# Tuning a nanobody against peroxiredoxin-1

The starting design was a 112-residue nanobody that laid its three CDR loops and part of its framework across helices and strands of the target, peroxiredoxin-1. All structures and binding outcomes here were computed, and none was measured.

Target sequence: MSSGNAKIGHPAPNFKATAVMPDGQFKDISLSDYKGKYVVFFFYPLDFTFVCPTEIIAFSDRAEEFKKINCQVIGASVDSHFCHLAWINTPKKQGGLGPMNIPLVSDPKRTIAQDYGVLKADEGISFRGLFIIDDKGILRQITVNDLPVGRSVDETGSDTIKPDVQKSKEYFSKQK

Starting nanobody: EVQLVESGGGLVQAGGSLRLSCVASGINVGNALMAWYRQPPGNERDWVATILFDSIAYADSVKGRFTVSRDNAKNTLYLQMNSLEPEDTATYYCWDFANNIWGQGTLVTVSS

Backbone model:
């Protein structure tokens, strides 16, 4: 069980942090701003890594589906909001995110990752974690993935990918 | 380990109905954000419907004709498809958002 304050059936830890919003502006947002909506709050380890962009892009592309079920998707990493913006402004063909339809939260103090029990203390980055929070702010589902060593990812129901530096370069070179 | 298995596809005449099933293991369908997608022959996957708790949303193309439901005791997600049209011909997939896991799909063919 991860250390921290995130417990199923209990209020999800609140936060206030700067995010890069879908319009590209920086805005301070709080979890409590989203009461009345379901929230999917997910952590990724670092900006500009192979594992993060494909998943984050997929979440962003599905934002309209989530809006129809009254659900806000929010991403977070320890990188600054300036780093998030640079990543958004980088074309997908060059390993960037491109424009995003979801906010990206900056957690440079690691306090959000710590409160959610996903901080790797010895590395100062988060596990890949996903939290489903209901419209009353109650945490209902936690999914945490370990480091991707020996792990396989199947994006189309058949592929299995180990995240690493060499495979990240190959993967990005094939994207258009 | 999360696994999703779709079934219930087949050949049906236009105007007909089918009910697809997605049996899940490794997750609880009652708490999961799940969706149905479909892939028409030679095309990309299109969103069909999404369910999270009591909230369900449908693509405009299927609204009023398709209904999502679940049976928590059987850990199964359903897609009831009524008033089927040839344009509904596709392989139908269920999807678990949190783990990014897809089923292998079930083929639906709607004949005119």
């Amino acid at each position: 069980m991860s250390s921290g304050n995130a417990k199923i059936g209990h209020p999800a830890p609140n936060f206030k942090a700067t995010a890069v919003m879908p319009d590209g502006q920086f805005k301070d947002i709080s979890l409590s701003d989203y009461k009345g909506k379901y929230v999917v709050f997910f952590f990724y380890p670092l900006d500009f890594t192979f594992v993060c962009p494909t998943e984050i892009i997929a979440f962003s592309d599905r934002a309209e589906e989530f809006k129809k079920i009254n659900c806000q998707v929010i991403g977070a990493s320890v990188d600054s909001h300036f780093c998030h913006l640079a990543w958004i402004n980088t074309p997908k063909k060059q390993g960037g995110l491109g424009p995003m339809n979801i906010p990206l939260v900056s957690d440079p103090k690691r306090t959000i990752a710590q409160d959610y029990g996903v901080l790797k203390a010895d590395e100062g980055i988060s596990f890949r974690g996903l939290f489903i929070i209901d419209d009353k702010g109650i945490l209902r589902q936690i999914t945490v993935n370990d480091l991707p060593v020996g792990r396989s990812v199947d994006e189309t129901g058949s592929d299995t990918i180990k995240p690493d530096v060499q495979k990240s370069k190959e993967y990005f070179s094939k994207q258009k | 380990e999360v696994q999703l298995v779709e079934s219930g596809g087949g050949l049906v005449q236009a105007g007909g109905s089918l009910r697809l099933s997605c049996v899940a293991s490794g997750i609880n369908v009652g708490n999961a954000l799940m969706a149905w997608y479909r892939q028409p022959p030679g095309n990309e996957r299109d969103w069909v419907a999404t369910i999270l708790f009591d909230s369900i949303a449908y693509a405009d193309s299927v609204k009023g004709r398709f209904t999502v439901s679940r049976d928590n005791a059987k850990n199964t997600l359903y897609l009831q498809m009524n008033s089927l049209e040839p344009e509904d011909t596709a392989t139908y997939y269920c999807w678990d958002f949190a783990n990014n896991i897809w089923g292998q799909g079930t083929l639906v063919t709607v004949s005119s």

Numbering runs sequentially along each chain, without an antibody scheme, and residues belong to the nanobody unless assigned to the target.

Phe97 of CDR3 sat on a hydrophobic patch made by target Val40, Phe59, Phe66 and Leu130, flanked by Ala98 and by Leu33 of CDR1. In CDR2, Leu52 and Phe53 covered a neighbouring surface around target Tyr38 and Ile132. The framework residues Tyr37 and Trp47 met the charged side of a target helix bearing Arg62, Glu65 and Lys68. Each trial was made from, and compared with, the best design so far, called the parent sequence.

## Trial 1: Leu52 to Arg, Phe97 to Val, Asn100 to Ile

These mutations in CDR2 and CDR3 were predicted to impair binding severely. Leu52 had rested against target Tyr38, Ile69 and Ile132, and Phe97 on the hydrophobic patch, while Asn100 had no consistent partner. No reliable pose emerged. Putting a charge on one nonpolar surface while withdrawing a ring from another was plausibly costly.

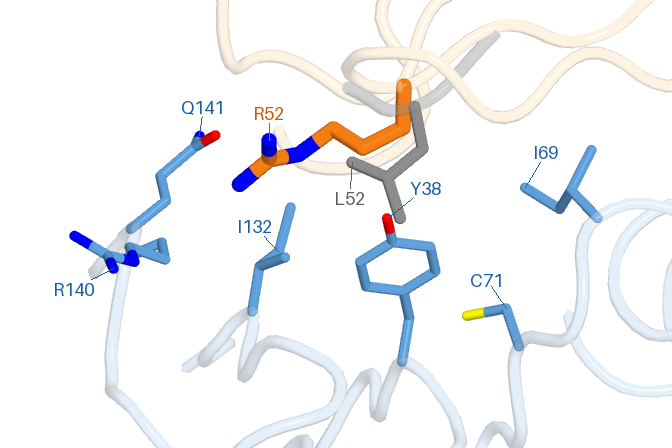
Leu52 to Arg is overlaid on the earlier pose near target Tyr38, Ile69 and Ile132, with the old side chain gray, the new one orange and target residues blue. In every panel, a dashed line is a polar contact in that particular model; the text goes by what most predictions agree on, which may be fewer bonds.

## Trial 2: Leu33 to Gln, Leu52 to His, Phe97 to Leu

With a mutation in each CDR, the design ranked far worse and could not be placed with confidence. Leu33 had leaned on target Phe66. Both it and Leu52 became more polar, probably a poor match for their greasy surroundings, although the effect of shrinking Phe97 could not be separated out.

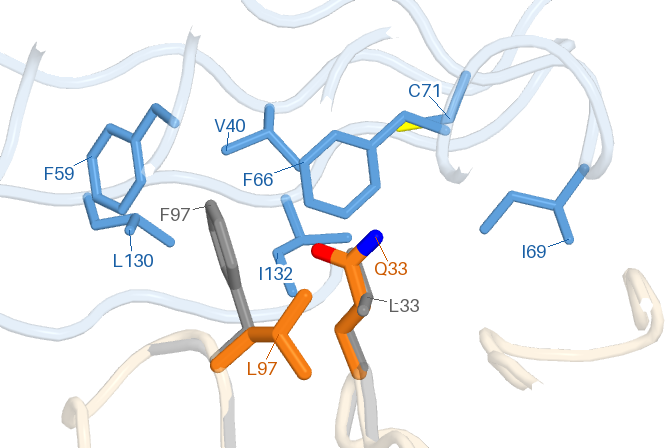
Phe97 to Leu and Leu33 to Gln are overlaid on the earlier pose near target Val40, Phe59 and Phe66.

## Trial 3: Leu52 to Asn, Ala57 to Ile

This CDR2 pair gave a much poorer predicted binder, with an uncertain pose. Asparagine is close to leucine in size, but its amide would suit target Ile69 and Ile132 less well. The new isoleucine may also have crowded target Lys68, which Ala57 had touched.

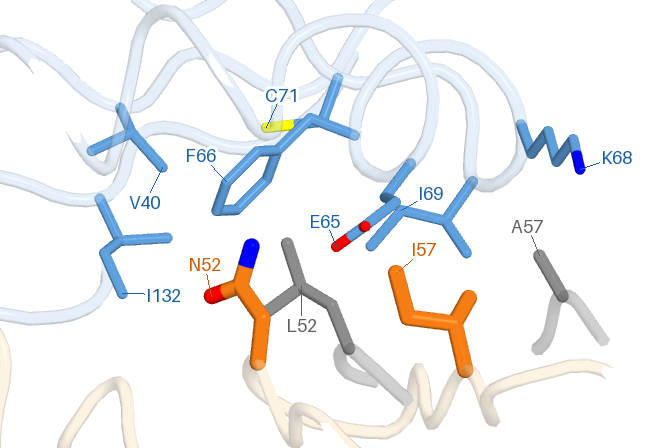
Leu52 to Asn and Ala57 to Ile are shown with target Lys68, Ile69 and Ile132.

## Trial 4: Thr50 to Leu, Leu52 to Asp, Phe53 to Leu

Changing these three CDR2 residues was predicted to impair binding greatly. Thr50 had contacted target Ile69, and Phe53 had lain against target Tyr38, Ile132 and Arg140. No dependable arrangement replaced this. Burying a carboxylate at position 52 was a likely penalty, though either other mutation could have contributed.

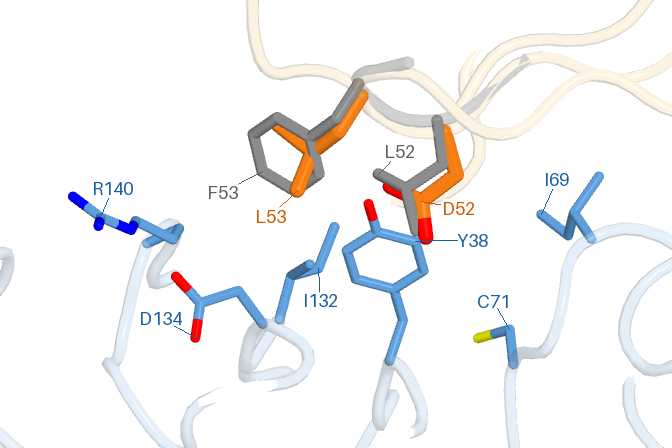
Leu52 to Asp and Phe53 to Leu are overlaid on the earlier pose near target Tyr38, Ile132 and Arg140.

## Trial 5: Leu33 to Phe, Phe97 to Leu, Ala98 to Ser

This CDR1 and CDR3 variant was predicted to bind better and became the parent sequence. Phe33 kept the contact with target Phe66 and also reached target Val40 and Ile132, while Leu97 met the same residues as the ring it replaced. Ala98 had touched target Leu130. Ser98 instead hydrogen-bonded to target Gln141, bonded through its backbone to target Arg128 and rested on target Thr143.

Elsewhere, Asp60 gained a salt bridge to target Lys68, and Ser55 lost its hydrogen bond to the backbone of target Ile69. Broader packing and the new polar contacts may both have helped.

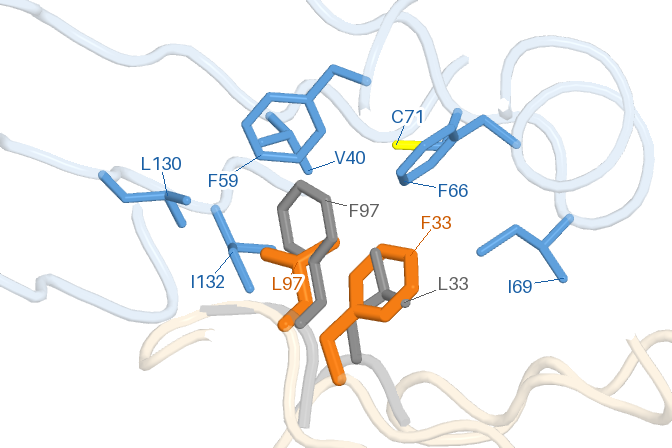
Phe97 to Leu and Leu33 to Phe are shown with target Val40, Phe59, Phe66 and Ile132.

## Trial 6: Asn31 to Thr, Phe53 to Arg

The pair ranked far worse than the new parent sequence. Asn31 in CDR1 had only brushed target Gln141, whereas Phe53 had packed against target Tyr38 and Arg140. Losing that ring without compensation may have mattered, but there was no trustworthy pose to inspect.

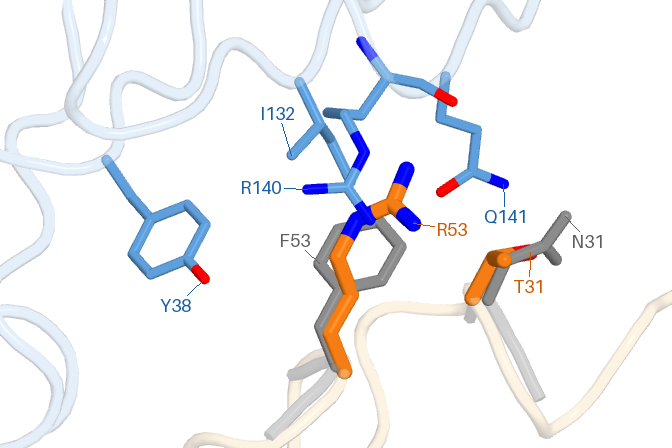
Phe53 to Arg and Asn31 to Thr are overlaid on the earlier pose near target Tyr38, Arg140 and Gln141.

## Trial 7: Phe53 to Trp, Leu97 to Phe

Enlarging both side chains produced a far poorer predicted binder. Trp53 retained target Tyr38 and Arg140 and added target Ile132, and Phe97 kept the partners of Leu97. However, Tyr37 stopped packing against target Arg62, and Ser98 lost its backbone bond to target Arg128. The extra bulk may have disturbed the seating, but these contacts hardly explain so large a drop.

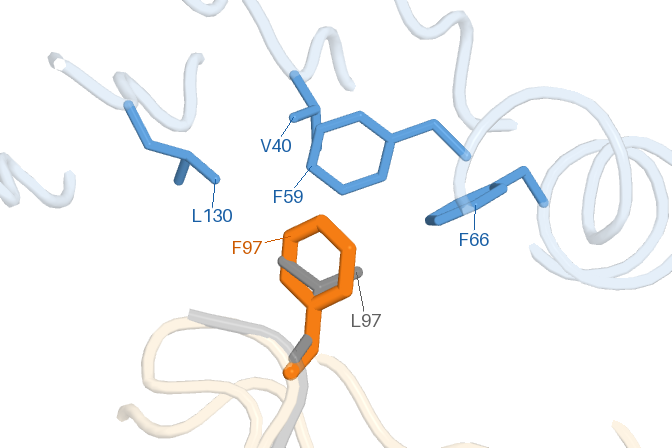
Leu97 to Phe is shown with target Val40, Phe59, Phe66 and Leu130.

## Trial 8: Ala32 to Thr, Phe53 to Arg, Ser55 to Arg

A threonine in CDR1 and two arginines in CDR2 were predicted to impair binding sharply. The nanobody shifted, though position 32 still only grazed target Gln141. Arg53 traded ring packing for a hydrogen bond to the backbone of target Arg140. Where Ser55 had skimmed target Tyr38, Arg55 formed salt bridges with target Asp134 and Asp135 but approached the positive target Arg140.

Phe33 left target Val40 and Phe66 for target Tyr38 and Gln141, and Tyr37 exchanged packing on target Arg62 for a bond to the backbone of target Glu65. Repulsion and lost packing may have outweighed the gains.

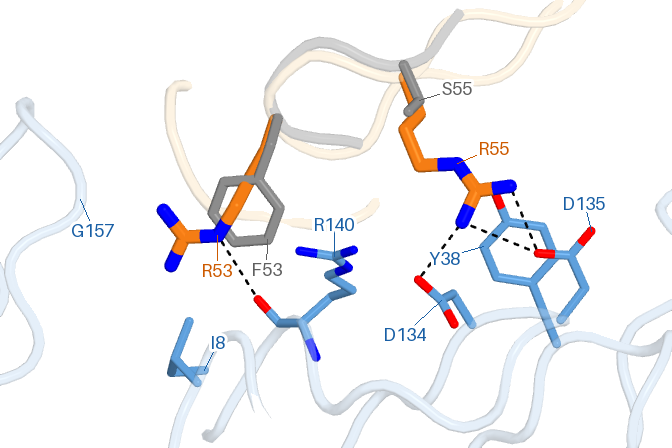
Ser55 to Arg and Phe53 to Arg are shown near target Asp134, Asp135 and Arg140, with the old binder overlaid on the new pose.

## Trial 9: Phe33 to Tyr, Ser98 to Arg

This variant was predicted to bind much worse, and its placement was unresolved. Tyrosine added a hydroxyl to a ring that had sat among target Val40, Phe66 and Ile132. Arginine put a long, charged chain where serine had bonded to target Gln141. Either could have spoiled the fit.

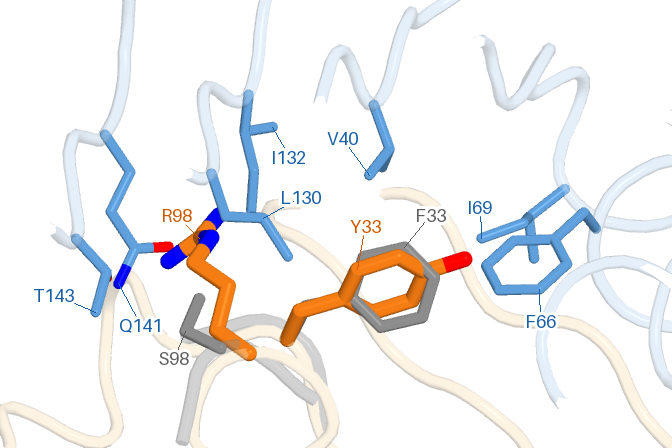
Phe33 to Tyr and Ser98 to Arg are overlaid on the earlier pose near target Val40, Phe66 and Gln141.

## Trial 10: Phe53 to Arg, Ser55 to Arg, Ala57 to Asp

Together these CDR2 mutations were predicted to improve binding, and all were carried forward. The pose shifted, with Arg53 giving up the old ring contacts to hydrogen-bond to the backbone of target Arg140. Arg55 formed a salt bridge with target Asp135 and a hydrogen bond to target Tyr38. Asp57 bonded to that same tyrosine, whereas Ala57 had touched target Lys68. Phe33 moved from target Val40 and Phe66 to target Tyr38, and Tyr37 from target Arg62 to target Ile69 and the backbone of target Glu65.

The same arginines had fared badly in trial 8, so Asp57 may have supported them by balancing their charge and holding the tyrosine. The two variants also differed at position 32, however.

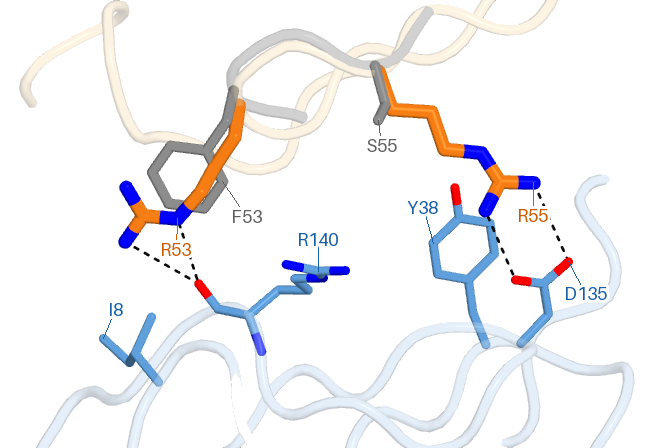
Phe53 to Arg and Ser55 to Arg are shown near target Tyr38, Asp135 and Arg140, with the old binder overlaid on the new pose.

## Trial 11: Asn31 to Pro, Arg53 to Ile, Trp95 to Leu

This combination ranked far worse and yielded no convincing pose. Isoleucine could not supply the side-chain hydrogen bond to target Arg140, and leucine offered less surface than Trp95 of CDR3 had laid against target Glu65 and Phe66. Proline may also have distorted CDR1.

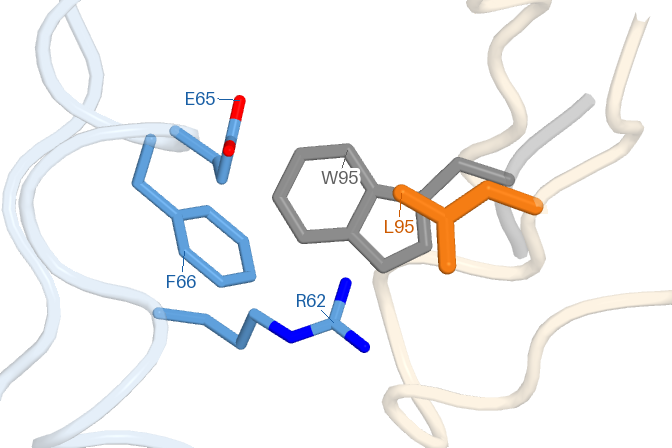
Trp95 to Leu is shown with target Arg62, Glu65 and Phe66.

## Trial 12: Ala32 to Thr, Thr50 to Val

These two mutations made a better predicted binder, which became the parent sequence. Thr32, like alanine, scarcely reached target Gln141. Val50 packed against target Ile69, which Thr50 had only grazed. Swapping a hydroxyl for a methyl plausibly suited that nonpolar neighbour, though it was not tested alone. Phe33 regained target Val40 and Trp47 packed against target Lys68, while Asp46 lost a salt bridge to that lysine.

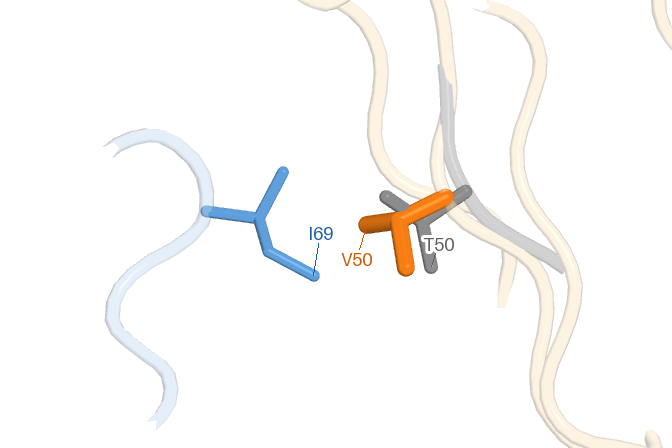
Thr50 to Val is shown with target Ile69.

## Trial 13: Asn31 to Thr, Trp95 to Tyr

The resulting nanobody was predicted to bind far worse, with no well-defined pose. Asn31 had made little contact, so the smaller, hydroxyl-bearing ring at position 95 may have covered target Glu65 and Phe66 inadequately. Yet Thr31 had also appeared in trial 6, and an effect on CDR1 shape remained possible.

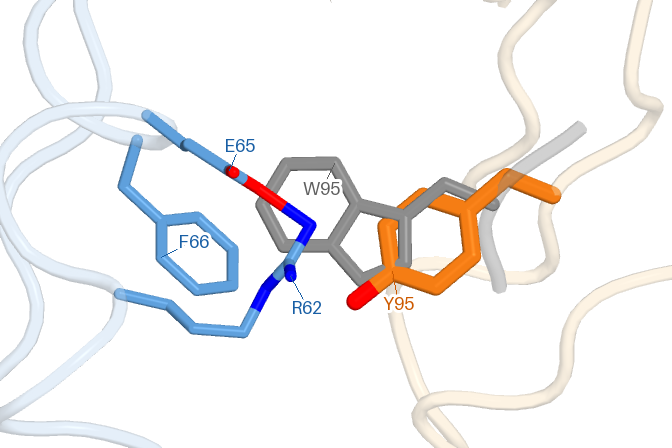
Trp95 to Tyr is shown with target Arg62, Glu65 and Phe66.

## Trial 14: Asn31 to Thr, Phe33 to Lys, Asp57 to Gly

These mutations were predicted to impair binding heavily, leaving the pose undetermined. Phe33 had nestled among target Tyr38, Val40, Ile69 and Ile132, probably an unfavourable place for a lysine charge. Glycine also removed the carboxylate that had bonded to target Tyr38.

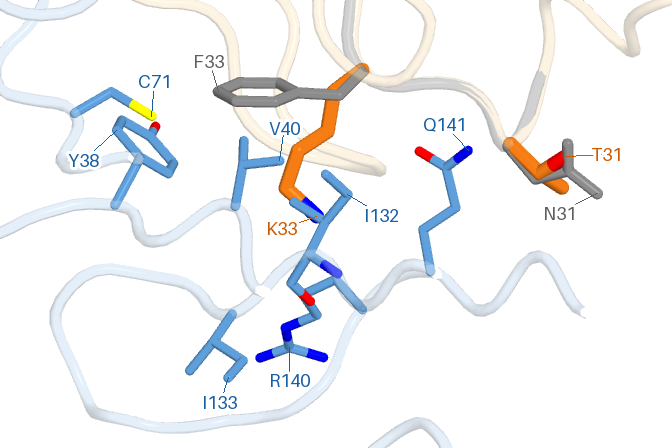
Phe33 to Lys and Asn31 to Thr are overlaid on the earlier pose near target Tyr38, Val40, Ile132 and Gln141.

## Trial 15: Leu97 to Phe, Ser98 to Leu

A bulkier CDR3 made a much poorer predicted binder that could not be positioned reliably. Leu97 had contacted target Phe66 and Ile69, while Ser98 had touched target Ile132 and hydrogen-bonded to target Gln141. Crowding and loss of the serine hydroxyl were both plausible causes.

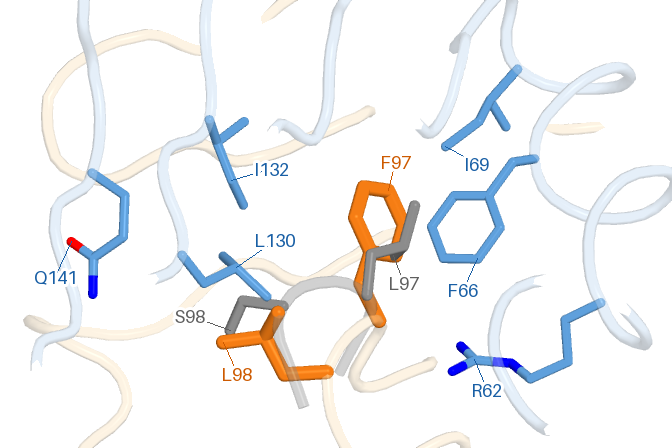
Leu97 to Phe and Ser98 to Leu are shown with target Phe66, Ile69, Ile132 and Gln141.

## Trial 16: Asn31 to Leu, Arg53 to Lys, Asn100 to Ser

The variant ranked far worse. Position 31 remained marginal beside target Gln141. Lys53 kept the positive charge but lost the bond to the backbone of target Arg140. Ser100 still touched target Phe59 but lacked the bond Asn100 had made to the backbone of target Ala58. Both replacements may have been too short. Meanwhile, Trp95 gained contact with target Arg62, and Phe33 lost target Ile69.

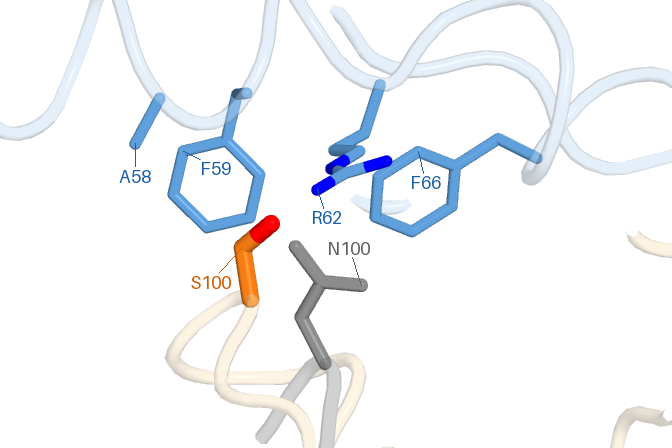
Asn100 to Ser is shown with target Ala58 and Phe59.

## Trial 17: Thr32 to Tyr, Val50 to Ala, Asn100 to Ser

With these mutations the design was predicted to bind much worse. Tyr32 made fuller contact with target Gln141, but Ala50 hardly reached target Ile69, and Ser100 again missed the bond to target Ala58. Phe33, Tyr37 and Leu52 lost packing against target Val40, Ile69 and Ile132, respectively. New contacts from Arg55, Trp95 and Ser98 apparently did not make up for the looser hydrophobic centre.

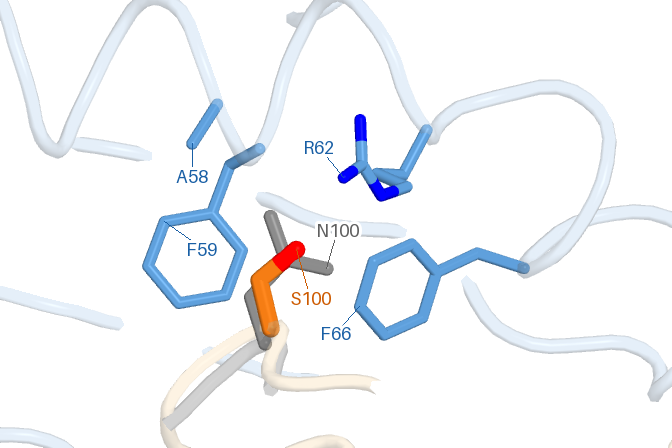
Asn100 to Ser is shown with target Ala58, Phe59, Arg62 and Phe66.

## The final design and what the target wants

The best design came from trial 12 and was predicted to bind far better than the start. It carried Thr32, Phe33, Val50, Arg53, Arg55, Asp57, Leu97 and Ser98, and its interface was modelled with confidence.

Final nanobody: EVQLVESGGGLVQAGGSLRLSCVASGINVGNTFMAWYRQPPGNERDWVAVILRDRIDYADSVKGRFTVSRDNAKNTLYLQMNSLEPEDTATYYCWDLSNNIWGQGTLVTVSS

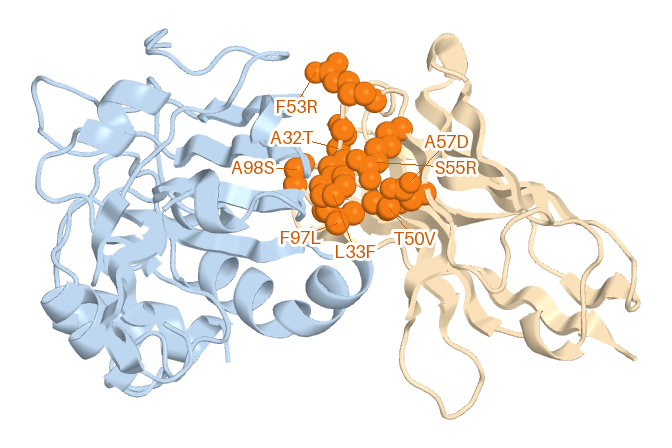
The final complex is shown with the target pale blue, the binder pale orange and side chains that differ from the start as orange spheres.

The predictions favoured a hydrophobic centre, with Phe33, Val50, Leu52 and Leu97 covering target Tyr38, Val40, Phe66, Ile69 and Ile132. Beside it, Trp95 and the framework aromatics Tyr37, Trp47 and Trp102 lay along the target helix. At the rim they favoured polar groups with the right reach: Arg53 and Asn100 for the backbones of target Arg140 and Ala58, Arg55 with Asp57 for target Asp135 and Tyr38, and a small Ser98 for target Gln141.

Because mutations always came in groups, these preferences are inferences that depend on context. Arginine at position 53, for example, was favoured only alongside both Arg55 and Asp57. The predictions argued against polar or charged groups at positions 33 and 52, extra bulk on Leu97 and Ser98, smaller side chains in place of Val50, Trp95 or Asn100, and replacing Asn31, despite its slight contact with the target.